The target is a GGDEF domain-containing protein from Roseburia.

Target sequence: MKMEQKAATDEMTGLYNKNKLLSIIEKRTYDYQQIAVIYWDINRLKHVNDTYGHFAGDQMIVKTAQSIRIALGDTGMAFRYGGDEMLALIPGGTGETAEKMIKIWKQTLAAVQVDCEIPITAAVGYSIGEHEKLKNVIAAADRNMYVCKAADKKVSEK

Starting binder sequence: SPEEELEFLFMAAMELIEQLEQPVPKDKSEDFKRKVEEAYKRGDYEELQKVFRDGVKEYLRVKAQ

Computed backbone of the complex, before any changes:
């Protein structure tokens, strides 16, 4: 049990890891035809690591993961996909589901960082699609998140 | 709208309460639920925000143990 948990979860965040996500993508039995995918990329993580050290960057990762887990509750599964990338799967989710979760997530992100000196923000995007084509839905959510990240960078350079 | 923001925060608070009912003492989770419901009924967004943030701190404290 603990060895299986370690193989499926990210130790730093307690979220599922990339390997768990890949196994779900390859699984072809679904209870729902539709799925919502939400994708996050933590802003300025490299800059924070370089300026304030890896402990500060690790806190950004942990706090972002906590905010996602709390906001998601039991409605889906959350994953750490990369160093600064996170993802949620919501089986049966709709656009309303994803937008509601994102609004709740903004509240949980603010709450988890009340005592943080370095502000934590993340780019976010979502996509809805067929559960059978989960890989494509993830790619679309990633692209939508990337559009948001480009817009955020443009605002901050002003 | 202010009514929509209050509703979303109430929904977030109710979700948090469900997560707390497993890992915290029953009297503490019931106290959070009461405070959430009272702030919502009064339409007191600032109080609901305060109660919600206190709940998140408690959730994180329990998870750290």
């Amino acid at each position: 049990m603990k060895m299986e948990q370690k193989a499926a979860t990210d130790e730093m965040t307690g979220l599922y890891n990339k390997n768990k996500l890949l196994s779900i993508i390859e699984k072809r039995t679904y209870d729902y035809q539709q799925i919502a995918v939400i994708y996050w990329d933590i802003n300025r993580l490299k800059h924070v690591n370089d300026t304030y050290g890896h402990f500060a960057g690790d806190q950004m990762i942990v706090k972002t993961a906590q905010s996602i887990r709390i906001a998601l509750g039991d409605t889906g599964m959350a994953f750490r996909y990369g160093g600064d990338e996170m993802l949620a799967l919501i089986p049966g989710g709709t656009g309303e589901t994803a937008e509601k979760m994102i609004k709740i997530w903004k509240q949980t992100l603010a709450a988890v960082q009340v005592d943080c000196e370095i502000p934590i923000t993340a780019a976010v995007g979502y996509s809805i699609g067929e559960h059978e084509k989960l890989k494509n839905v993830i790619a679309a959510a990633d692209r939508n998140m990337y559009v948001c990240k480009a817009a955020d960078k443009k605002v901050s350079e002003k | 709208s202010p009514e929509e923001e209050l509703e979303f925060l109430f929904m977030a608070a109710m979700e948090l309460i469900e997560q707390l009912e497993q890992p915290v003492p029953k009297d503490k989770s019931e106290d959070f639920k009461r405070k959430v419901e009272e702030a919502y009924k009064r339409g007191d967004y600032e109080e609901l925000q305060k109660v919600f943030r206190d709940g998140v701190k408690e959730y994180l404290r329990v998870k750290a143990q």

All structures here are computed rather than measured, so every effect on binding is a prediction.

## Mutant 1: position 53

Mutating binder arginine 53 to leucine lowers predicted affinity relative to the parent sequence, meaning the best design so far. Arg53, on helix 3, rests against target Ala111 and Val114. Although leucine might seem suited to these nonpolar partners, the mutant has no reliable binding pose, and arginine stays.

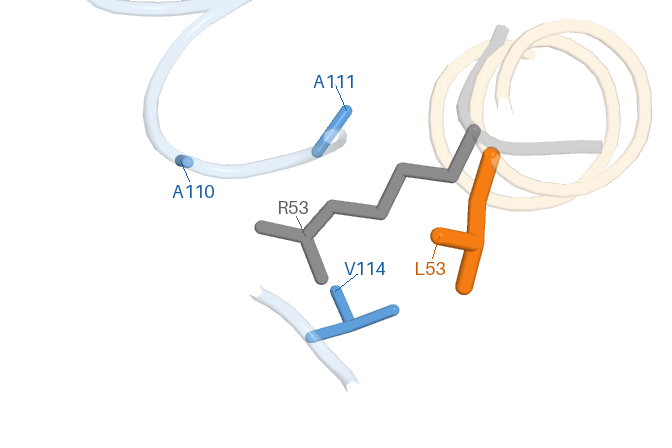
Arginine 53 to leucine beside target Ala111 and Val114, with the old side chain gray, the new one orange and target residues blue. These views use one predicted model apiece and draw its polar contacts as dashes; the text goes by what most predictions agree on, which may be fewer bonds.

## Mutant 2: position 56

Changing binder valine 56 to lysine is predicted to destabilize the complex. Val56 meets target Ala111 and Val112, whereas the mutant cannot be placed with confidence. A long, charged side chain probably fits this nonpolar patch poorly.

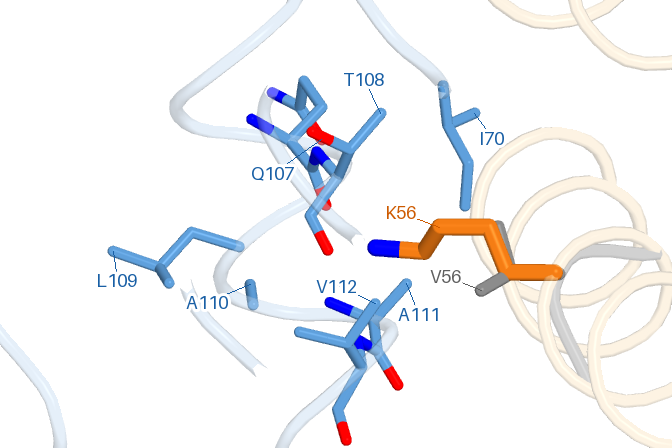
Valine 56 to lysine, laid onto the parent's pose, near target Ala111 and Val112.

## Mutant 3: position 19

With glutamine 19 changed to methionine, the binder scores below the parent sequence. Gln19, on helix 1, hydrogen bonds to the backbone of target Ile70. Methionine lacks the side-chain amide that makes this bond, which may explain why the mutant's pose is uncertain.

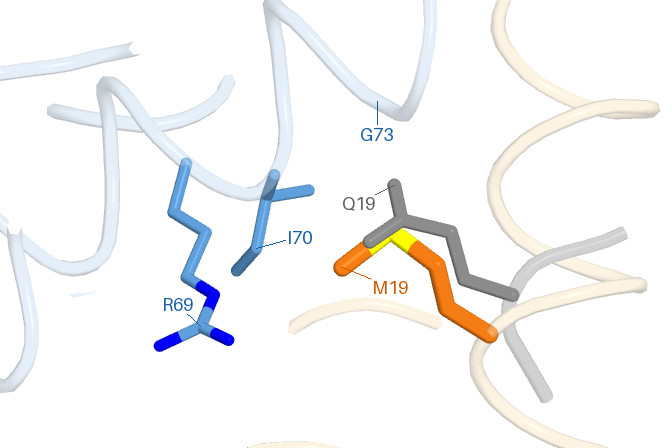
Glutamine 19 to methionine, with target Arg69, Ile70 and Gly73.

## Mutant 4: position 52

Binder phenylalanine 52 to serine gives lower predicted affinity. The ring lies against target Gln107 and Thr108, and without it no dependable pose emerges. Serine is presumably too small and polar to cover that surface.

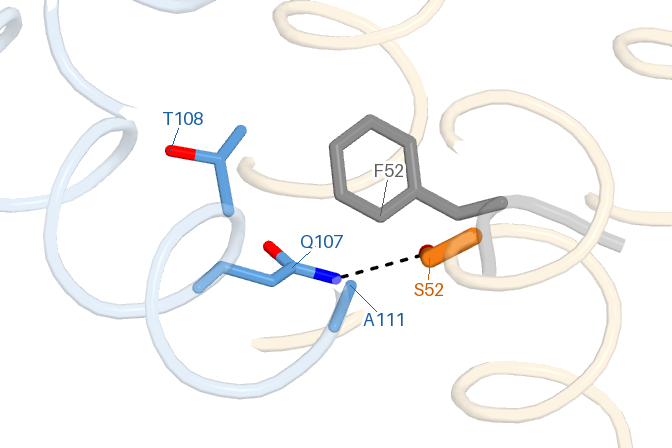
Phenylalanine 52 to serine, facing target Gln107, Thr108 and Ala111.

## Mutant 5: position 15

Mutating binder glutamate 15 to isoleucine is predicted to stabilize the complex greatly, and this mutant becomes the parent sequence. Glu15 sits against target Gly73, while Ile15 reaches target Ile104. Exchanging a carboxylate for a hydrophobic contact plausibly accounts for the gain. Elsewhere, binder Met11 also meets target Ile104, and binder Glu5 gains a hydrogen bond to target Gln107 as binder Phe52 loses contact with that residue.

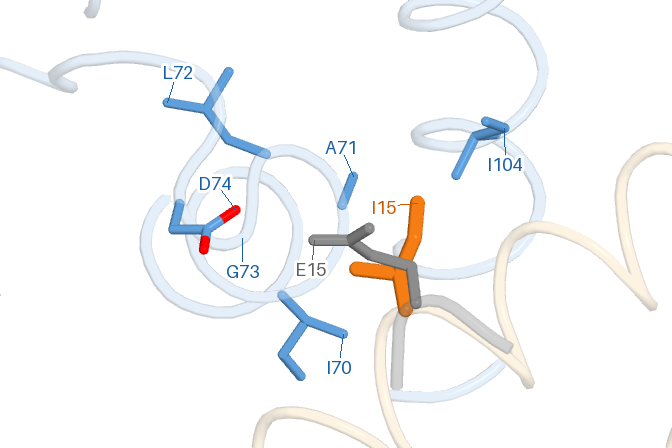
Glutamate 15 to isoleucine, with target Gly73, Asp74 and Ile104.

## Mutant 6: positions 16 and 19

Together, binder leucine 16 to methionine and glutamine 19 to arginine score far below the parent sequence. Leu16 grazes target Ile70 and Gln19 bonds to its backbone, but the double mutant has no trustworthy pose. Disturbing that bond may contribute, although the two effects cannot be separated.

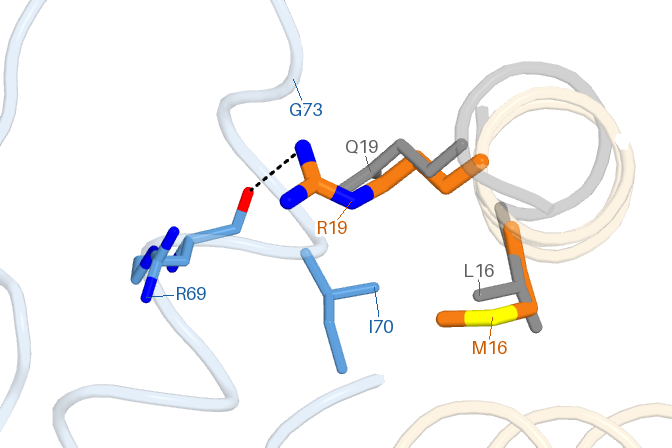
Leucine 16 to methionine and glutamine 19 to arginine, near target Arg69, Ile70 and Gly73.

## Mutant 7: position 8

When binder phenylalanine 8 is changed to isoleucine, predicted affinity is higher, and the mutation is carried forward. On helix 1, Phe8 contacts target Lys100 and Lys103; Ile8 contacts Lys103 and Ile104, suggesting that a compact, branched side chain fits better here. Binder Glu4 also gains a salt bridge to target Lys103, and binder Met11 shifts from target Ile104 to Lys100.

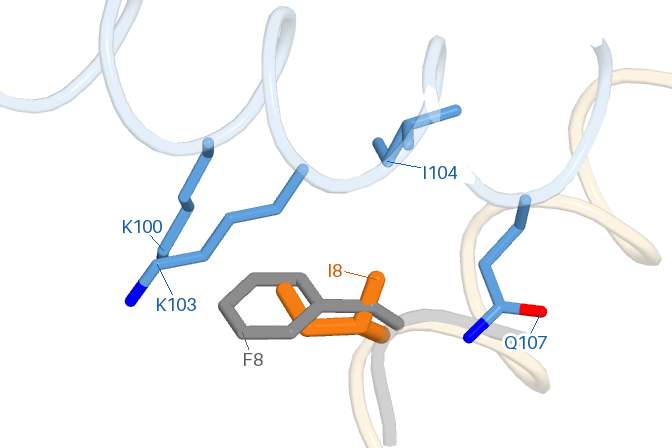
Phenylalanine 8 to isoleucine, beside target Lys100, Lys103 and Ile104.

## Mutant 8: position 52

Binder phenylalanine 52 to histidine is predicted to destabilize the complex. In the current parent, Phe52 covers target Gln107, Thr108 and Ala111, which histidine only brushes. As with serine, the result suggests a need for hydrophobic bulk that a smaller, more polar side chain cannot supply.

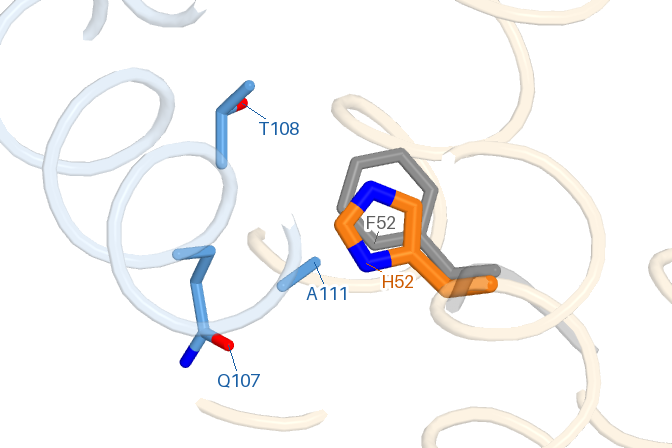
Phenylalanine 52 to histidine, with target Gln107, Thr108 and Ala111.

## Mutant 9: positions 8 and 19

Combining binder isoleucine 8 to glycine with glutamine 19 to tyrosine makes predicted affinity much lower. Glycine removes the side chain that meets target Lys103 and Ile104, and tyrosine replaces the amide bonded to target Ile70. The mutant's placement is uncertain, and either mutation, or both, could be responsible.

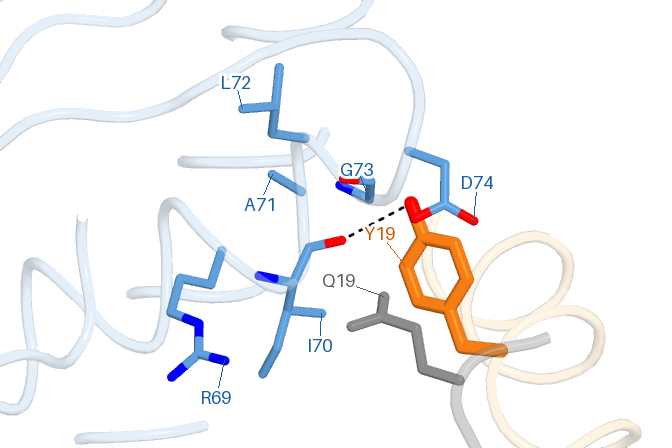
Glutamine 19 to tyrosine, alongside target Arg69 through Asp74.

## Mutant 10: position 49

Binder glutamine 49 to arginine scores about level with the parent sequence and is not retained. Neither side chain at this helix 3 position touches the target consistently, which probably explains the indifference.

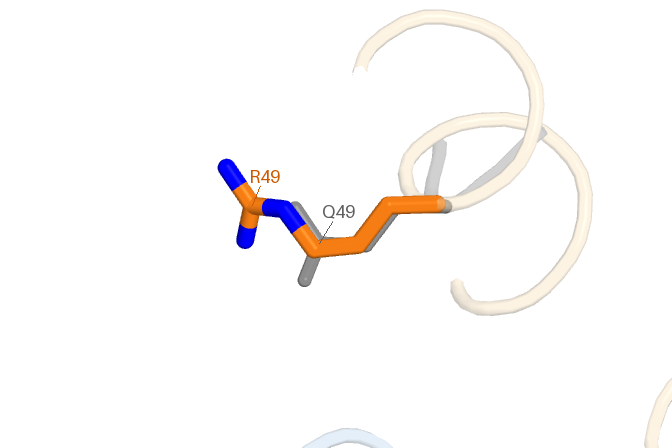
Glutamine 49 to arginine, with no target residue close enough to be drawn.

## Mutant 11: position 8

Changing binder isoleucine 8 to asparagine lowers predicted affinity. Asn8 keeps the contact with target Lys103 and adds a hydrogen bond to target Lys100, but gives up target Ile104. Binder Met11 regains Ile104, yet neither new contact appears to compensate for the hydrophobic packing of Ile8.

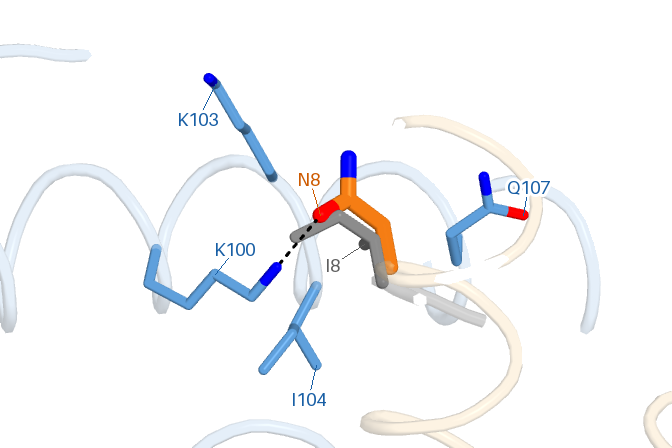
Isoleucine 8 to asparagine, near target Lys100, Lys103 and Ile104.

## Mutant 12: positions 45 and 53

Binder tyrosine 45 to phenylalanine, paired with arginine 53 to proline, is predicted to destabilize the complex severely. Lacking the hydroxyl, Phe45 loses the hydrogen bond to target Gln107 and has no persistent target contact. Pro53 still meets target Ala111 and Val114, but proline may strain helix 3. Each mutation's share of the loss is unknown.

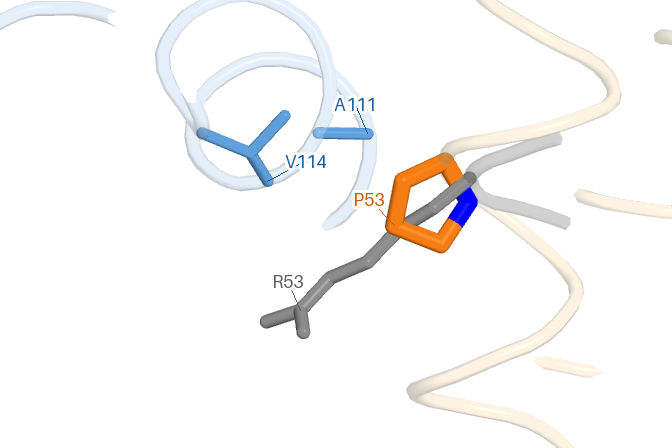
Arginine 53 to proline, beside target Ala111 and Val114.

## Mutant 13: position 41

Mutating binder lysine 41 to glutamate leaves predicted affinity essentially unchanged, and the parent sequence stands. This helix 2 position makes no lasting target contact with either residue, so its charge seems to matter little.

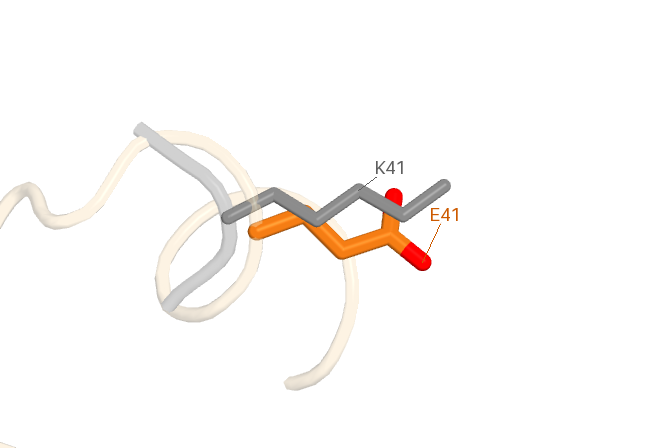
Lysine 41 to glutamate, with no target residue within drawing range.

## Mutant 14: position 16

Binder leucine 16 to serine scores far below the parent sequence. Both residues only skim target Ile70, so their own contacts do not explain the drop. However, binder Gln19 loses its hydrogen bond to the Ile70 backbone. Leu16 may therefore support the packing that holds this part of helix 1 in place.

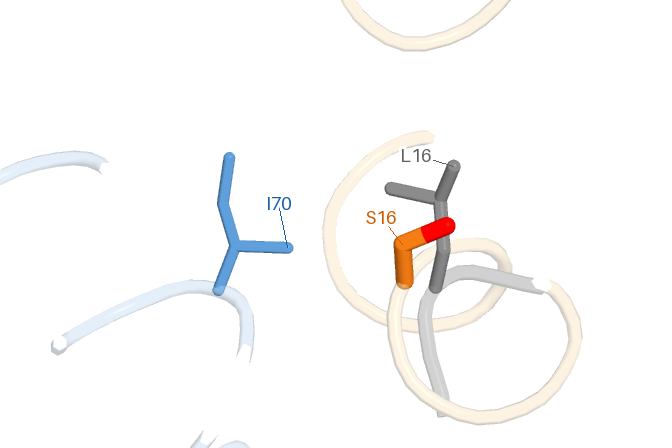
Leucine 16 to serine, next to target Ile70.

## Mutant 15: positions 17 and 18

Binder isoleucine 17 to leucine and glutamate 18 to lysine jointly score above the parent sequence, and both are kept. Glu18, on helix 1, places a negative charge near target Asp74, whereas Lys18 forms a salt bridge with it. Position 17 has no regular target contact before or after. Turning repulsion into attraction is the likelier cause, though no mutant isolates it.

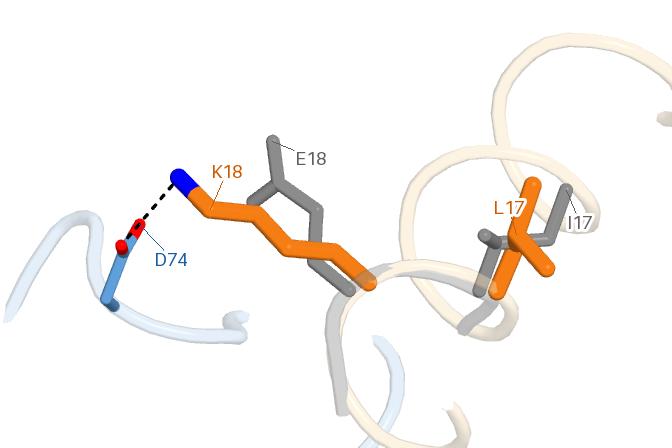
Isoleucine 17 to leucine and glutamate 18 to lysine, with target Asp74.

## Mutant 16: position 41

With binder lysine 41 changed to serine, predicted affinity is about the same, and the mutation is not adopted. Position 41 again has no sustained contact with the target. Binder Gln19 gains some packing against target Ile70, without evident benefit.

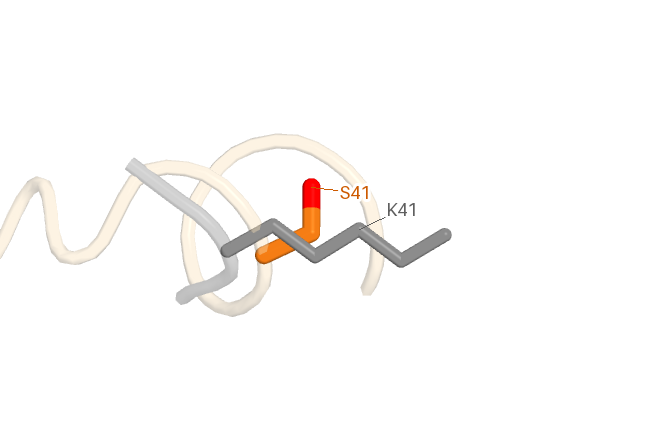
Lysine 41 to serine, with no target residue near enough to appear.

## What the predictions favor

The best design is mutant 15, which scores far above the starting binder and has a confidently modelled interface. It carries phenylalanine 8 to isoleucine, glutamate 15 to isoleucine, isoleucine 17 to leucine and glutamate 18 to lysine.

Final binder sequence: SPEEELEILFMAAMILLKQLEQPVPKDKSEDFKRKVEEAYKRGDYEELQKVFRDGVKEYLRVKAQ

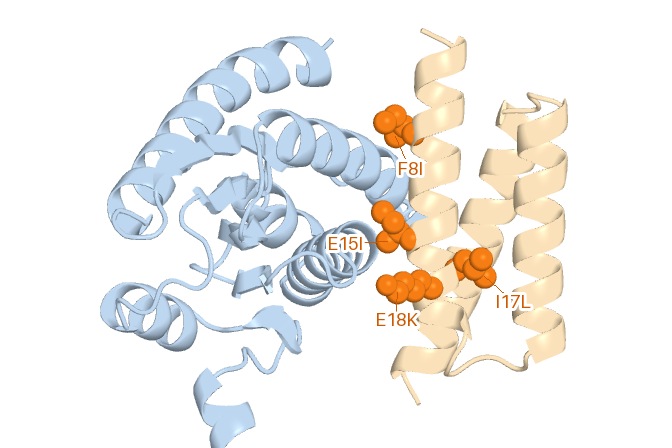
The final complex, with the target pale blue, the binder pale orange and side chains that differ from the start as orange spheres.

The predictions favor a binder that presents hydrophobic side chains from helices 1 and 3, supported by well-matched polar contacts. On helix 1, they favor branched nonpolar residues at positions 8 and 15, both against target Ile104. They also favor glutamine at 19 for its bond to the backbone of target Ile70, leucine at 16 as its apparent support, and probably a positive charge at 18 opposite target Asp74. Binder Glu4 and Glu5 add polar contacts with target Lys103 and Gln107, respectively, although neither position is varied.

On helix 3, the preferred residues are a large hydrophobic ring at 52 over target Thr108 and Ala111, arginine at 53 along target Ala111 and Val114, and a small nonpolar residue at 56 against target Ala111 and Val112. Binder Tyr45 is probably worth keeping for its bond to target Gln107. Binder Lys57, Tyr59 and Leu60 meet target Asp115, Ile70 and Gln66, respectively, but their importance is untested.

The models argue against acidic residues at binder positions 15 and probably 18, lysine at 56, smaller polar residues at 8, 16 and 52, and replacing Gln19 or Arg53. The mutations tried at positions 41 and 49, which lack steady target contacts, offer no predicted gain.